# An antibody Fv against a bacterial sulfur carrier protein: reading an interface edit by edit

The target is the molybdopterin synthase sulfur carrier subunit from Bacteria, a small protein that carries sulfur on its C-terminal Gly-Gly end during molybdenum cofactor synthesis.

Target sequence: MRVTVHLPGLLRADADGAAHVPVEVDDDARLRGVLDALTRRYPGLDRRIRDDRGVLRRYVNVFVGEDECRGIGGLDAPVPDGADVRLLPSVAGG

The surface covered by the binder combines three kinds of chemistry. Arginines (Arg47, Arg48, Arg57, Arg58, Arg70, Arg86) supply positive charge, with Glu66 and Glu68 close to some of them. Leu10, Tyr59, Phe63 and Leu88 offer greasy or aromatic contact. The C-terminal tail, from Ser90 to Gly94, presents exposed backbone.

The binder is an antibody Fv with a heavy and a light chain, each numbered sequentially from its first residue.

Starting design: VH: QVQLLQGGAGLLKPSETLSLTCAVYGGDVSKTMTSWIRQPPGKGLEWIGEINGNLELYYNPSLESRISISVDTSKNQVFLRVRFVTAADTAVYFCSGDFYDLKEGEGSLIWGQGTMVTVSS VL: DIVMTQSPLSLPVTPGEPASISCRSSQSLLGENGFLYLVWYLQKPGQAPHLLIYLASERYSGVPGRFSGSGSGTDFTLKISRVEVEDVGVYYCMQATQDPYTFGQGTKLEIK

A model of the two together, with the target as the first chain:
Amino acid sequence: MRVTVHLPGLLRADADGAAHVPVEVDDDARLRGVLDALTRRYPGLDRRIRDDRGVLRRYVNVFVGEDECRGIGGLDAPVPDGADVRLLPSVAGG
Amino acid sequence: QVQLLQGGAGLLKPSETLSLTCAVYGGDVSKTMTSWIRQPPGKGLEWIGEINGNLELYYNPSLESRISISVDTSKNQVFLRVRFVTAADTAVYFCSGDFYDLKEGEGSLIWGQGTMVTVSS
Amino acid sequence: DIVMTQSPLSLPVTPGEPASISCRSSQSLLGENGFLYLVWYLQKPGQAPHLLIYLASERYSGVPGRFSGSGSGTDFTLKISRVEVEDVGVYYCMQATQDPYTFGQGTKLEIK
């Protein structure tokens, strides 16, 4: 399936300036799989969004469509085909 | 536009429980992190704690034994309780939230108007 | 707790002149992801604080370009290139690296 990852301006330097990154993953993939594919292409993004245990950082919001992922399973959140995944580091904290 | 409107008791006696509400309009409390911050009169700011949409709670350790933060998603409200208040708990109490505008792709940090709480000595 | 120390605590300025506020932390604010978790707020009289700068140097949306933040490790600076009357208030730095989040004492900027 194909998923589009949207990067805020703050993260675009770590993705060669890209604002939108198309990602292809298995049809049963979860959010973790989308982020793994993204960071395989742009390794510098991984430490921005996940810690060294692979856990999503507290102040990094990830939306699958309109849902913030923590309310729908975190990194195990289901991702529909053609979904928009938005990465949004919080402005309030770290 | 997101707004945070605060409510709750303003005058308390020592040992009572402070109860404050933070009502979210134009946003969704389940999709954000909501924080409580207080400011004693003429003094600086103190972080109390916060709750996210997954109901994960983070408290200032100096207050943890006396506070609780909770959310009612059906009412779109966040609550702060502070037990066993003293004059040292006299402050303006603020709620704040980091809300995302999916159309604009940007976060907005919104503060409530503040609630003055006075604990009589 | 990380202690945040601001200087000066009082800053009288003439409109049109530059201003500079220092903030020092008792520990490095550099996060594991390479971001400096230092925030600047302005609290105007009778208002809630509002965000000026996050991640030490990123200007929040709608904040005038005369505001800039810089710093590294433990030493941070907020600069106003040309102070305007509307800039009056108390400026706070805050660290967001570890719980509890802590604020500096505040710097009161006022027109002399």

In the starting model, heavy Glu50 and light Asp99 form salt bridges with target Arg58, and light Glu32 forms one with Arg57. Heavy Tyr100 and Leu102 lie against Phe63, while light Phe35, Leu55 and Glu58 contact Leu10. Both the structures and the effects of the edits are computed, from models and interface scores; nothing here was measured in an experiment.

Each variant is compared with the parent sequence, meaning the best design so far.

1. The first variant joins heavy L102E, in CDR-H3, to light Y54R, in the framework. Predicted affinity is much lower, and the parent sequence stands. Leu102 had rested on target Phe63 and Glu66, and Tyr54 on Val91; neither replacement can be placed reliably in the model. Glu102 would bring negative charge towards Glu66, a likely penalty, but the two edits are not separated.

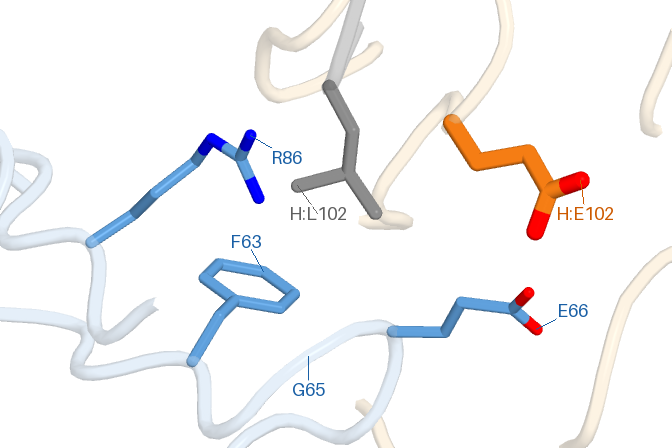
Heavy L102E, with the old side chain in gray, the new one in orange and target residues Phe63, Gly65, Glu66 and Arg86 in blue. These views use one predicted model apiece and draw its polar contacts as dashes; the discussion ignores those that don't recur across predictions.

2. Heavy M33T shortens a CDR-H1 side chain. Predicted binding is essentially unchanged, and the edit is not carried forward. Met33 lies against target Tyr59, whereas Thr33 settles on no lasting contact. Elsewhere, heavy Leu102 gains contact with Arg86, which may offset the loss.

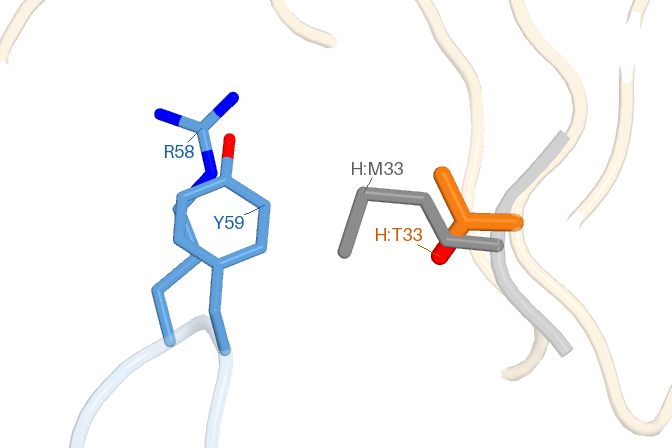
Heavy M33T, shown with target residues Arg58 and Tyr59.

3. Two CDR-H3 edits come together here: heavy Y100A + L102Y. The modelled interface scores about level with the parent sequence, which is kept. Ala100 still touches target Phe63 but gives up Leu88. Tyr102 keeps Phe63 and Glu66, adds contact with Arg86 and hydrogen-bonds to Glu66. Contact lost at one position may be repaid at the other, though the pair cannot show this directly.

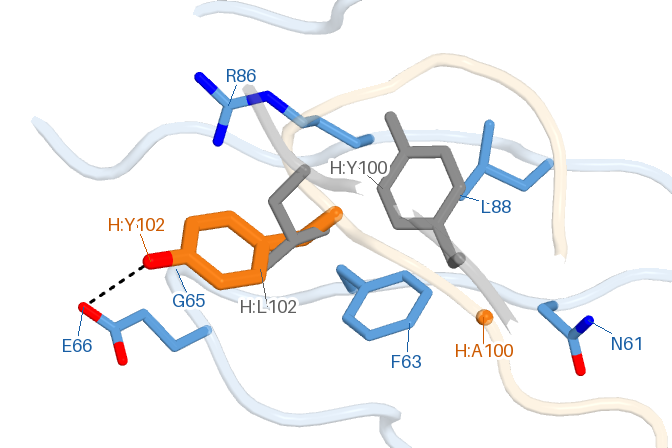
Heavy Y100A and L102Y, shown with target residues Asn61, Phe63, Gly65, Glu66, Arg86 and Leu88.

4. This variant combines heavy Y58D (CDR-H2), heavy G105W (CDR-H3) and light N33L (CDR-L1). Predicted affinity is lower, so the parent sequence remains. Asp58 gains a salt bridge with target Arg58, and Trp105 reaches Phe63 and Arg86. Leu33, however, loses the backbone hydrogen bond to Arg48, and heavy Glu50 loses its hydrogen bond to Tyr59. New contacts evidently do not guarantee a net gain; which edit does the harm is unresolved.

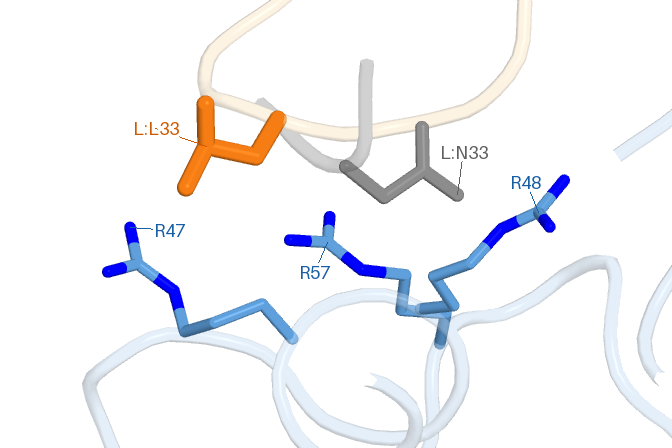
Light N33L, shown with target residues Arg47, Arg48 and Arg57.

5. Light N33D changes the same CDR-L1 position to an acid. Predicted binding is stronger, and Asp33 enters the parent sequence. The listed contacts are identical before and after: a backbone hydrogen bond to target Arg48, and packing on Arg48 and Arg57. What differs is charge, so a negative side chain beside two arginines is the plausible reason.

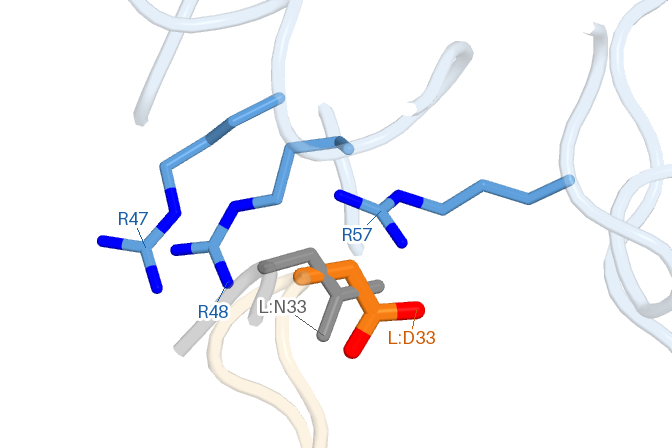
Light N33D, shown with target residues Arg47, Arg48 and Arg57.

6. Heavy N54Y, in CDR-H2, is paired with heavy D98N, in CDR-H3. The modelled interface improves, and both edits are carried forward. Tyr54 packs on target Arg70, as Asn54 did, with a larger aromatic surface. Asn98 keeps the hydrogen bond to Ser90 and also bonds to the backbone of Val91. Either change could contribute; nothing here divides the credit.

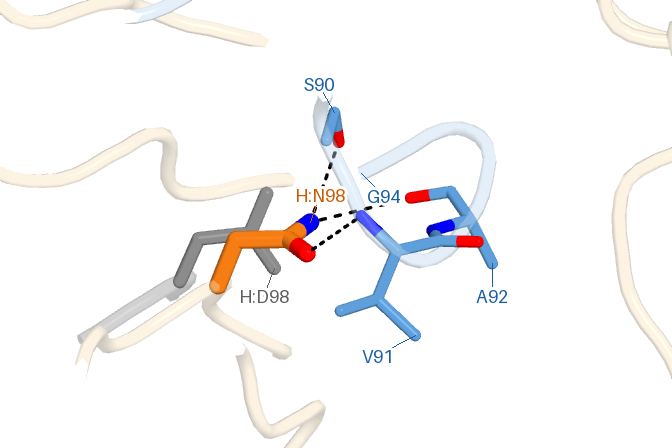
Heavy D98N, shown with target residues Ser90, Val91, Ala92 and Gly94.

7. Three edits follow: heavy G105V (CDR-H3), light E32Q (CDR-L1) and light Y101Q (CDR-L3). Predicted affinity is higher, and all three join the parent sequence. Gly105 only grazed target Leu88, while Val105 packs on His6, Pro8 and Leu88. Gln32 makes the same marginal contacts as Glu32. Gln101 keeps a hydrogen bond to Tyr59 but drops the one to Arg58. The added greasy contact at 105 is a reasonable explanation, though not an isolated one.

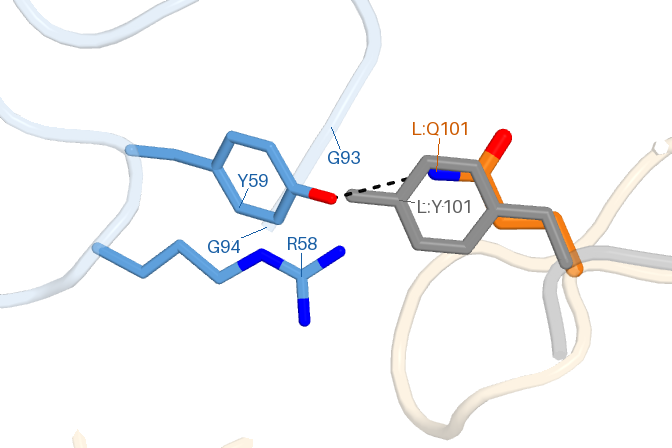
Light Y101Q, shown with target residues Arg58, Tyr59, Gly93 and Gly94.

8. Heavy L109F (CDR-H3) is tested with light V39I (CDR-L1) and light Y54M (framework). The modelled interface deteriorates, and the parent sequence is retained. Phe109 packs on target Ala92, which Leu109 only brushed, and Met54 still lies on Val91. Ile39, though, loses the contact with Ala92 that Val39 had, and light Phe35 loses Leu10. Bulkier side chains may fit poorly near the small tail residues, but the contacts do not settle it.

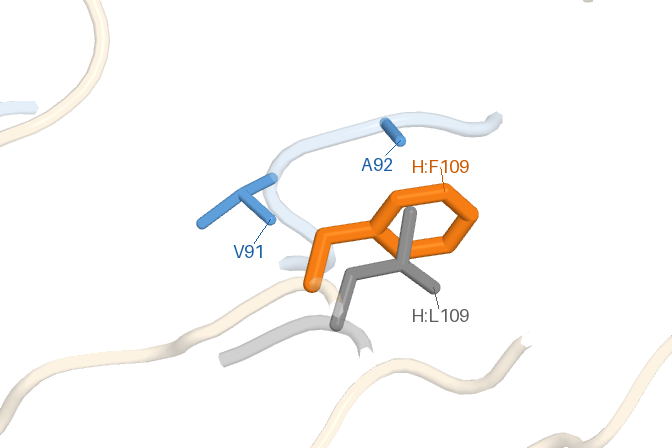
Heavy L109F, shown with target residues Val91 and Ala92.

9. Heavy Y100T stands alone, in CDR-H3. Predicted binding is weaker, and Tyr100 stays. Thr100 keeps the hydrogen bond to target Asn61 and the contacts with Phe63 and Leu88, but no longer packs on Asn61. Hydrogen bonds made by heavy Lys31, Asn98 and Leu102 also disappear. The smaller, non-aromatic side chain may support its surroundings less well, yet Ala100 cost nothing overall when Tyr102 accompanied it.

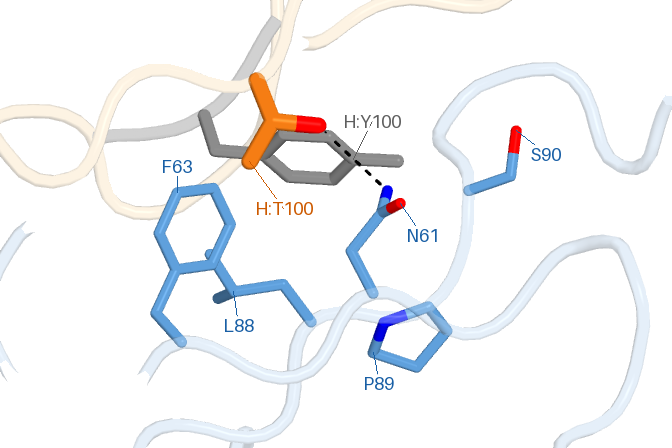
Heavy Y100T, shown with target residues Asn61, Phe63, Leu88, Pro89 and Ser90.

10. Now heavy Y54T, in CDR-H2, is combined with light Y54V, in the framework. Predicted affinity is lower, and neither edit is kept. Heavy Tyr54 had hydrogen-bonded to target Glu68 and packed on Arg70 and Gly71; Thr54 holds none of this. Light Val54 still touches Val91 and adds Ala92. The loss of the heavy-chain tyrosine's contacts is the likelier cause, though the light-chain edit could also matter.

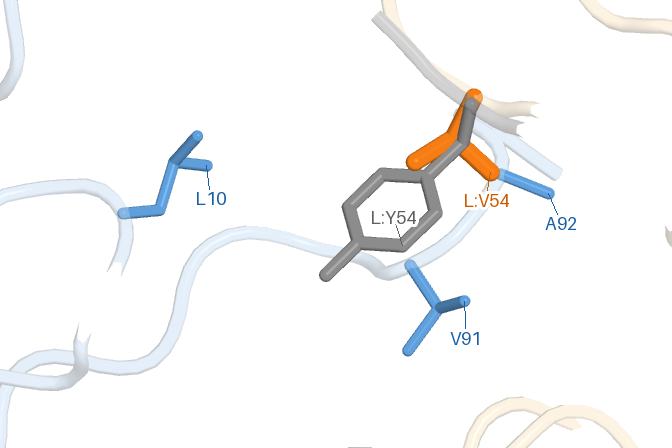
Light Y54V, shown with target residues Leu10, Val91 and Ala92.

11. Heavy K31L removes a positive charge from CDR-H1. Predicted binding barely differs, and the parent sequence keeps its lysine. Lys31 packs on target Phe63 and Glu68 and hydrogen-bonds to the backbone of Glu66; Leu31 retains only Phe63. The polar contacts of this lysine therefore seem to add little to the computed result.

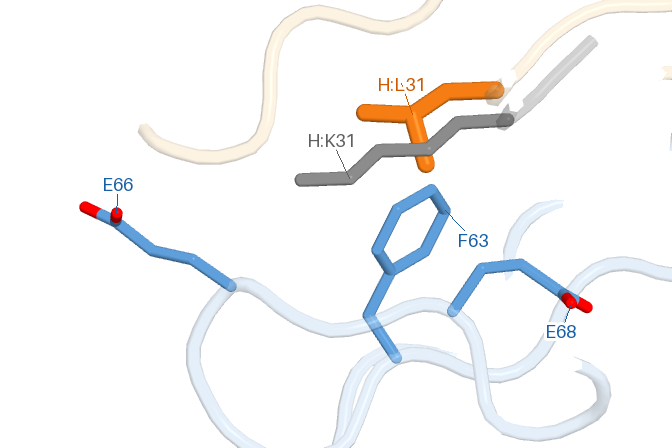
Heavy K31L, shown with target residues Phe63, Glu66 and Glu68.

12. Two CDR-H2 edits, heavy E50R + Y58E, are joined by light Y37L in CDR-L1. Predicted affinity is much lower, and the parent sequence stands. Glu50 had a salt bridge with target Arg58 and contacts with Tyr59. Arg50 instead places like charge near Arg58, and the salt bridge from light Asp99 to that arginine is lost too. Repulsion is a likely reason, even though Arg50 gains contact with Gly94 and light Asp33 a salt bridge with Arg57.

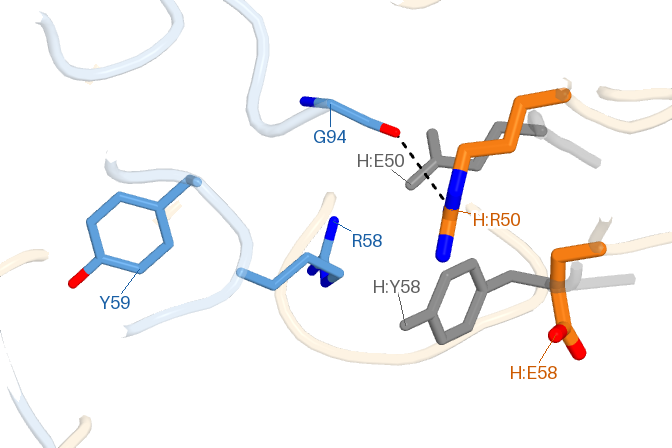
Heavy E50R and Y58E, shown with target residues Arg58, Tyr59 and Gly94.

13. Heavy E50W is paired with heavy L102V. Once more predicted binding is much weaker, and both edits are dropped. Trp50 packs on target Arg58 but has no charge to pair with it, and the contacts with Tyr59 go. Val102 keeps Phe63, Glu66 and its backbone hydrogen bond to Arg86, losing only the packing on Arg86. The missing charge pair at 50 is the more probable cause, though not a proven one.

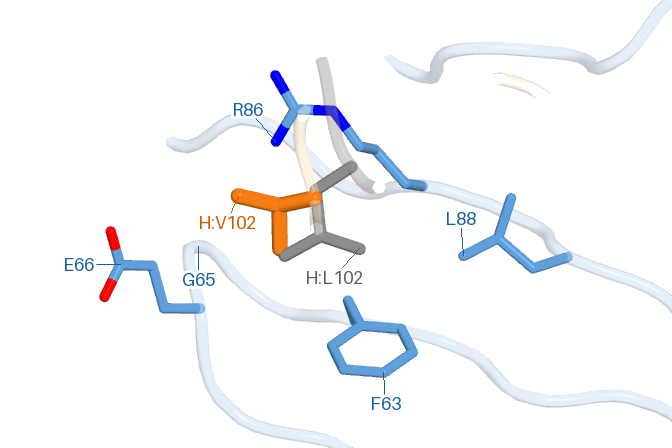
Heavy L102V, shown with target residues Phe63, Gly65, Glu66, Arg86 and Leu88.

14. Heavy G107L (CDR-H3) is combined with two CDR-L1 edits, light D33Q + G34L. The modelled interface deteriorates, leaving the parent sequence unchanged. Leu107 gains target Val91, and Leu34 gains Arg47 and Arg48. Gln33 still packs on Arg57 but loses the backbone hydrogen bond to Arg48 and the negative charge. That loss among arginines may outweigh the added greasy contact, although the three edits are not separated.

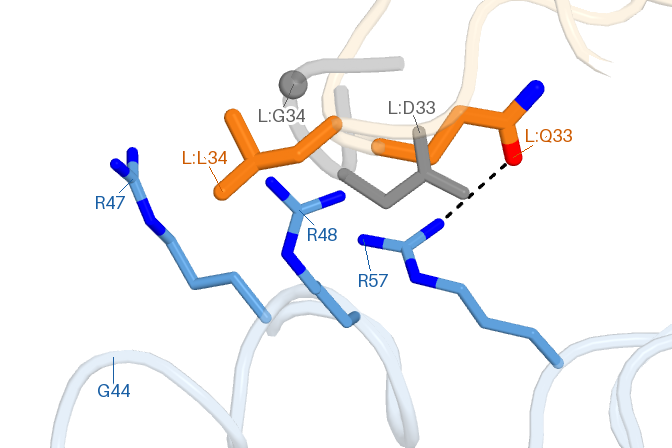
Light D33Q and G34L, shown with target residues Gly44, Arg47, Arg48 and Arg57.

15. Light F35Y, in CDR-L1, is tried with light T97L, in CDR-L3. Predicted affinity is higher, and both edits are adopted. Tyr35 keeps target Leu10 and Arg48 but gives up Leu11, while position 97 has no lasting contact before or after. The contacts do not explain the gain, and it cannot be assigned to either edit.

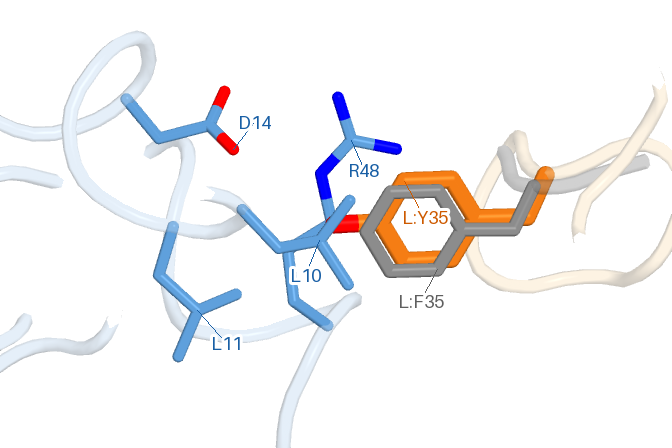
Light F35Y, shown with target residues Leu10, Leu11, Asp14 and Arg48.

16. Heavy K31L returns, this time with light D33E. Predicted binding is weaker, and the parent sequence holds. Glu33 gains a salt bridge with target Arg57 and a backbone hydrogen bond to Arg47, while Leu31 is left merely brushing Glu68. Since K31L alone made little difference in an earlier parent, the longer acid is under suspicion: charge may help at 33, but size seems to matter as well.

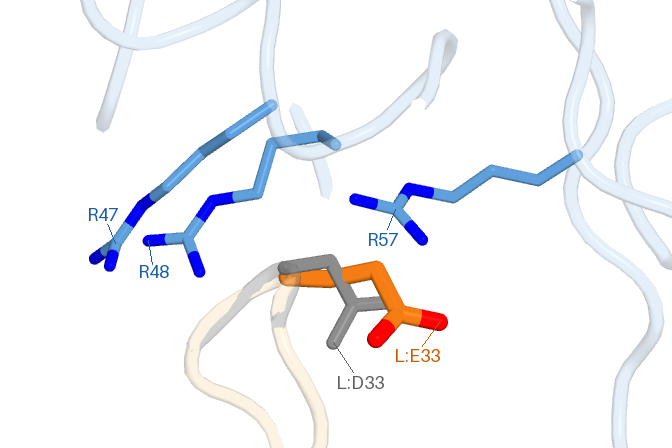
Light D33E, shown with target residues Arg47, Arg48 and Arg57.

17. Heavy Y100V + G107T changes two CDR-H3 positions. The modelled interface is neither clearly better nor clearly worse, so the parent sequence is kept. Val100 holds target Phe63 and Leu88 but loses the hydrogen bonds to Asn61 and Ser90. Thr107 gains a hydrogen bond to the backbone of Pro89 and packs on Val91. These new contacts may compensate for the lost ones.

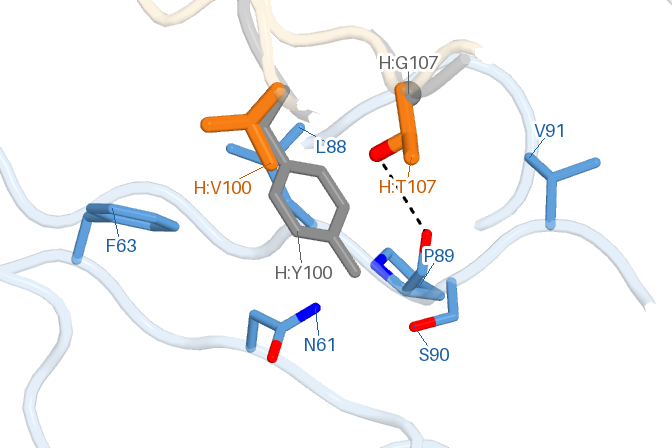
Heavy Y100V and G107T, shown with target residues Asn61, Phe63, Leu88, Pro89, Ser90 and Val91.

The overall best is the design reached with light F35Y + T97L. It also carries light N33D, E32Q and Y101Q and heavy N54Y, D98N and G105V, and its predicted affinity is much higher than that of the starting design.

Final design: VH: QVQLLQGGAGLLKPSETLSLTCAVYGGDVSKTMTSWIRQPPGKGLEWIGEINGYLELYYNPSLESRISISVDTSKNQVFLRVRFVTAADTAVYFCSGNFYDLKEVEGSLIWGQGTMVTVSS VL: DIVMTQSPLSLPVTPGEPASISCRSSQSLLGQDGYLYLVWYLQKPGQAPHLLIYLASERYSGVPGRFSGSGSGTDFTLKISRVEVEDVGVYYCMQALQDPQTFGQGTKLEIK

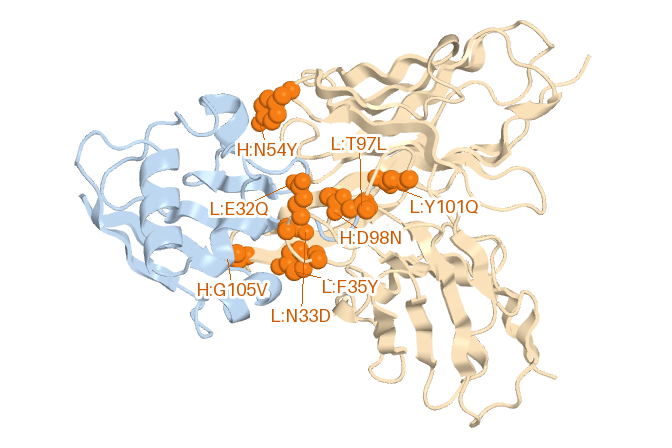
The whole final complex, with the target in pale blue, the binder in pale orange and the side chains that differ from the start as orange spheres.

**What this target wants from a binder**

The predictions favor acids facing the arginines. Heavy Glu50 pairs with target Arg58, and both variants that replace it fare much worse, though always with other edits. Light Asp99 reaches the same arginine but was never edited. At light 33, aspartate is the best choice tried: it beats asparagine directly, while leucine, glutamine and glutamate appear only in weaker combinations.

Around Phe63 and Leu88, heavy CDR-H3 suits uncharged side chains that fill space. Position 102 appears to accept leucine or tyrosine, and valine's own effect is unclear. Position 100 tolerates change when a neighboring edit adds contact, but threonine alone is unfavorable. Valine at 105 arrives with a gain, whereas tryptophan arrives with a loss.

Heavy Tyr54 suits the patch of Glu68, Arg70 and Gly71, and heavy Asn98 suits the tail at Ser90 and Val91. Light Tyr54 also lies on Val91, and no variant replacing it improves the prediction. Light Tyr35, over Leu10 and Arg48, belongs to the best design for reasons the contacts leave open.

The predictions advise against positive charge near Arg58 and negative charge near Glu66, and against counting new contacts as gains without asking what they displace.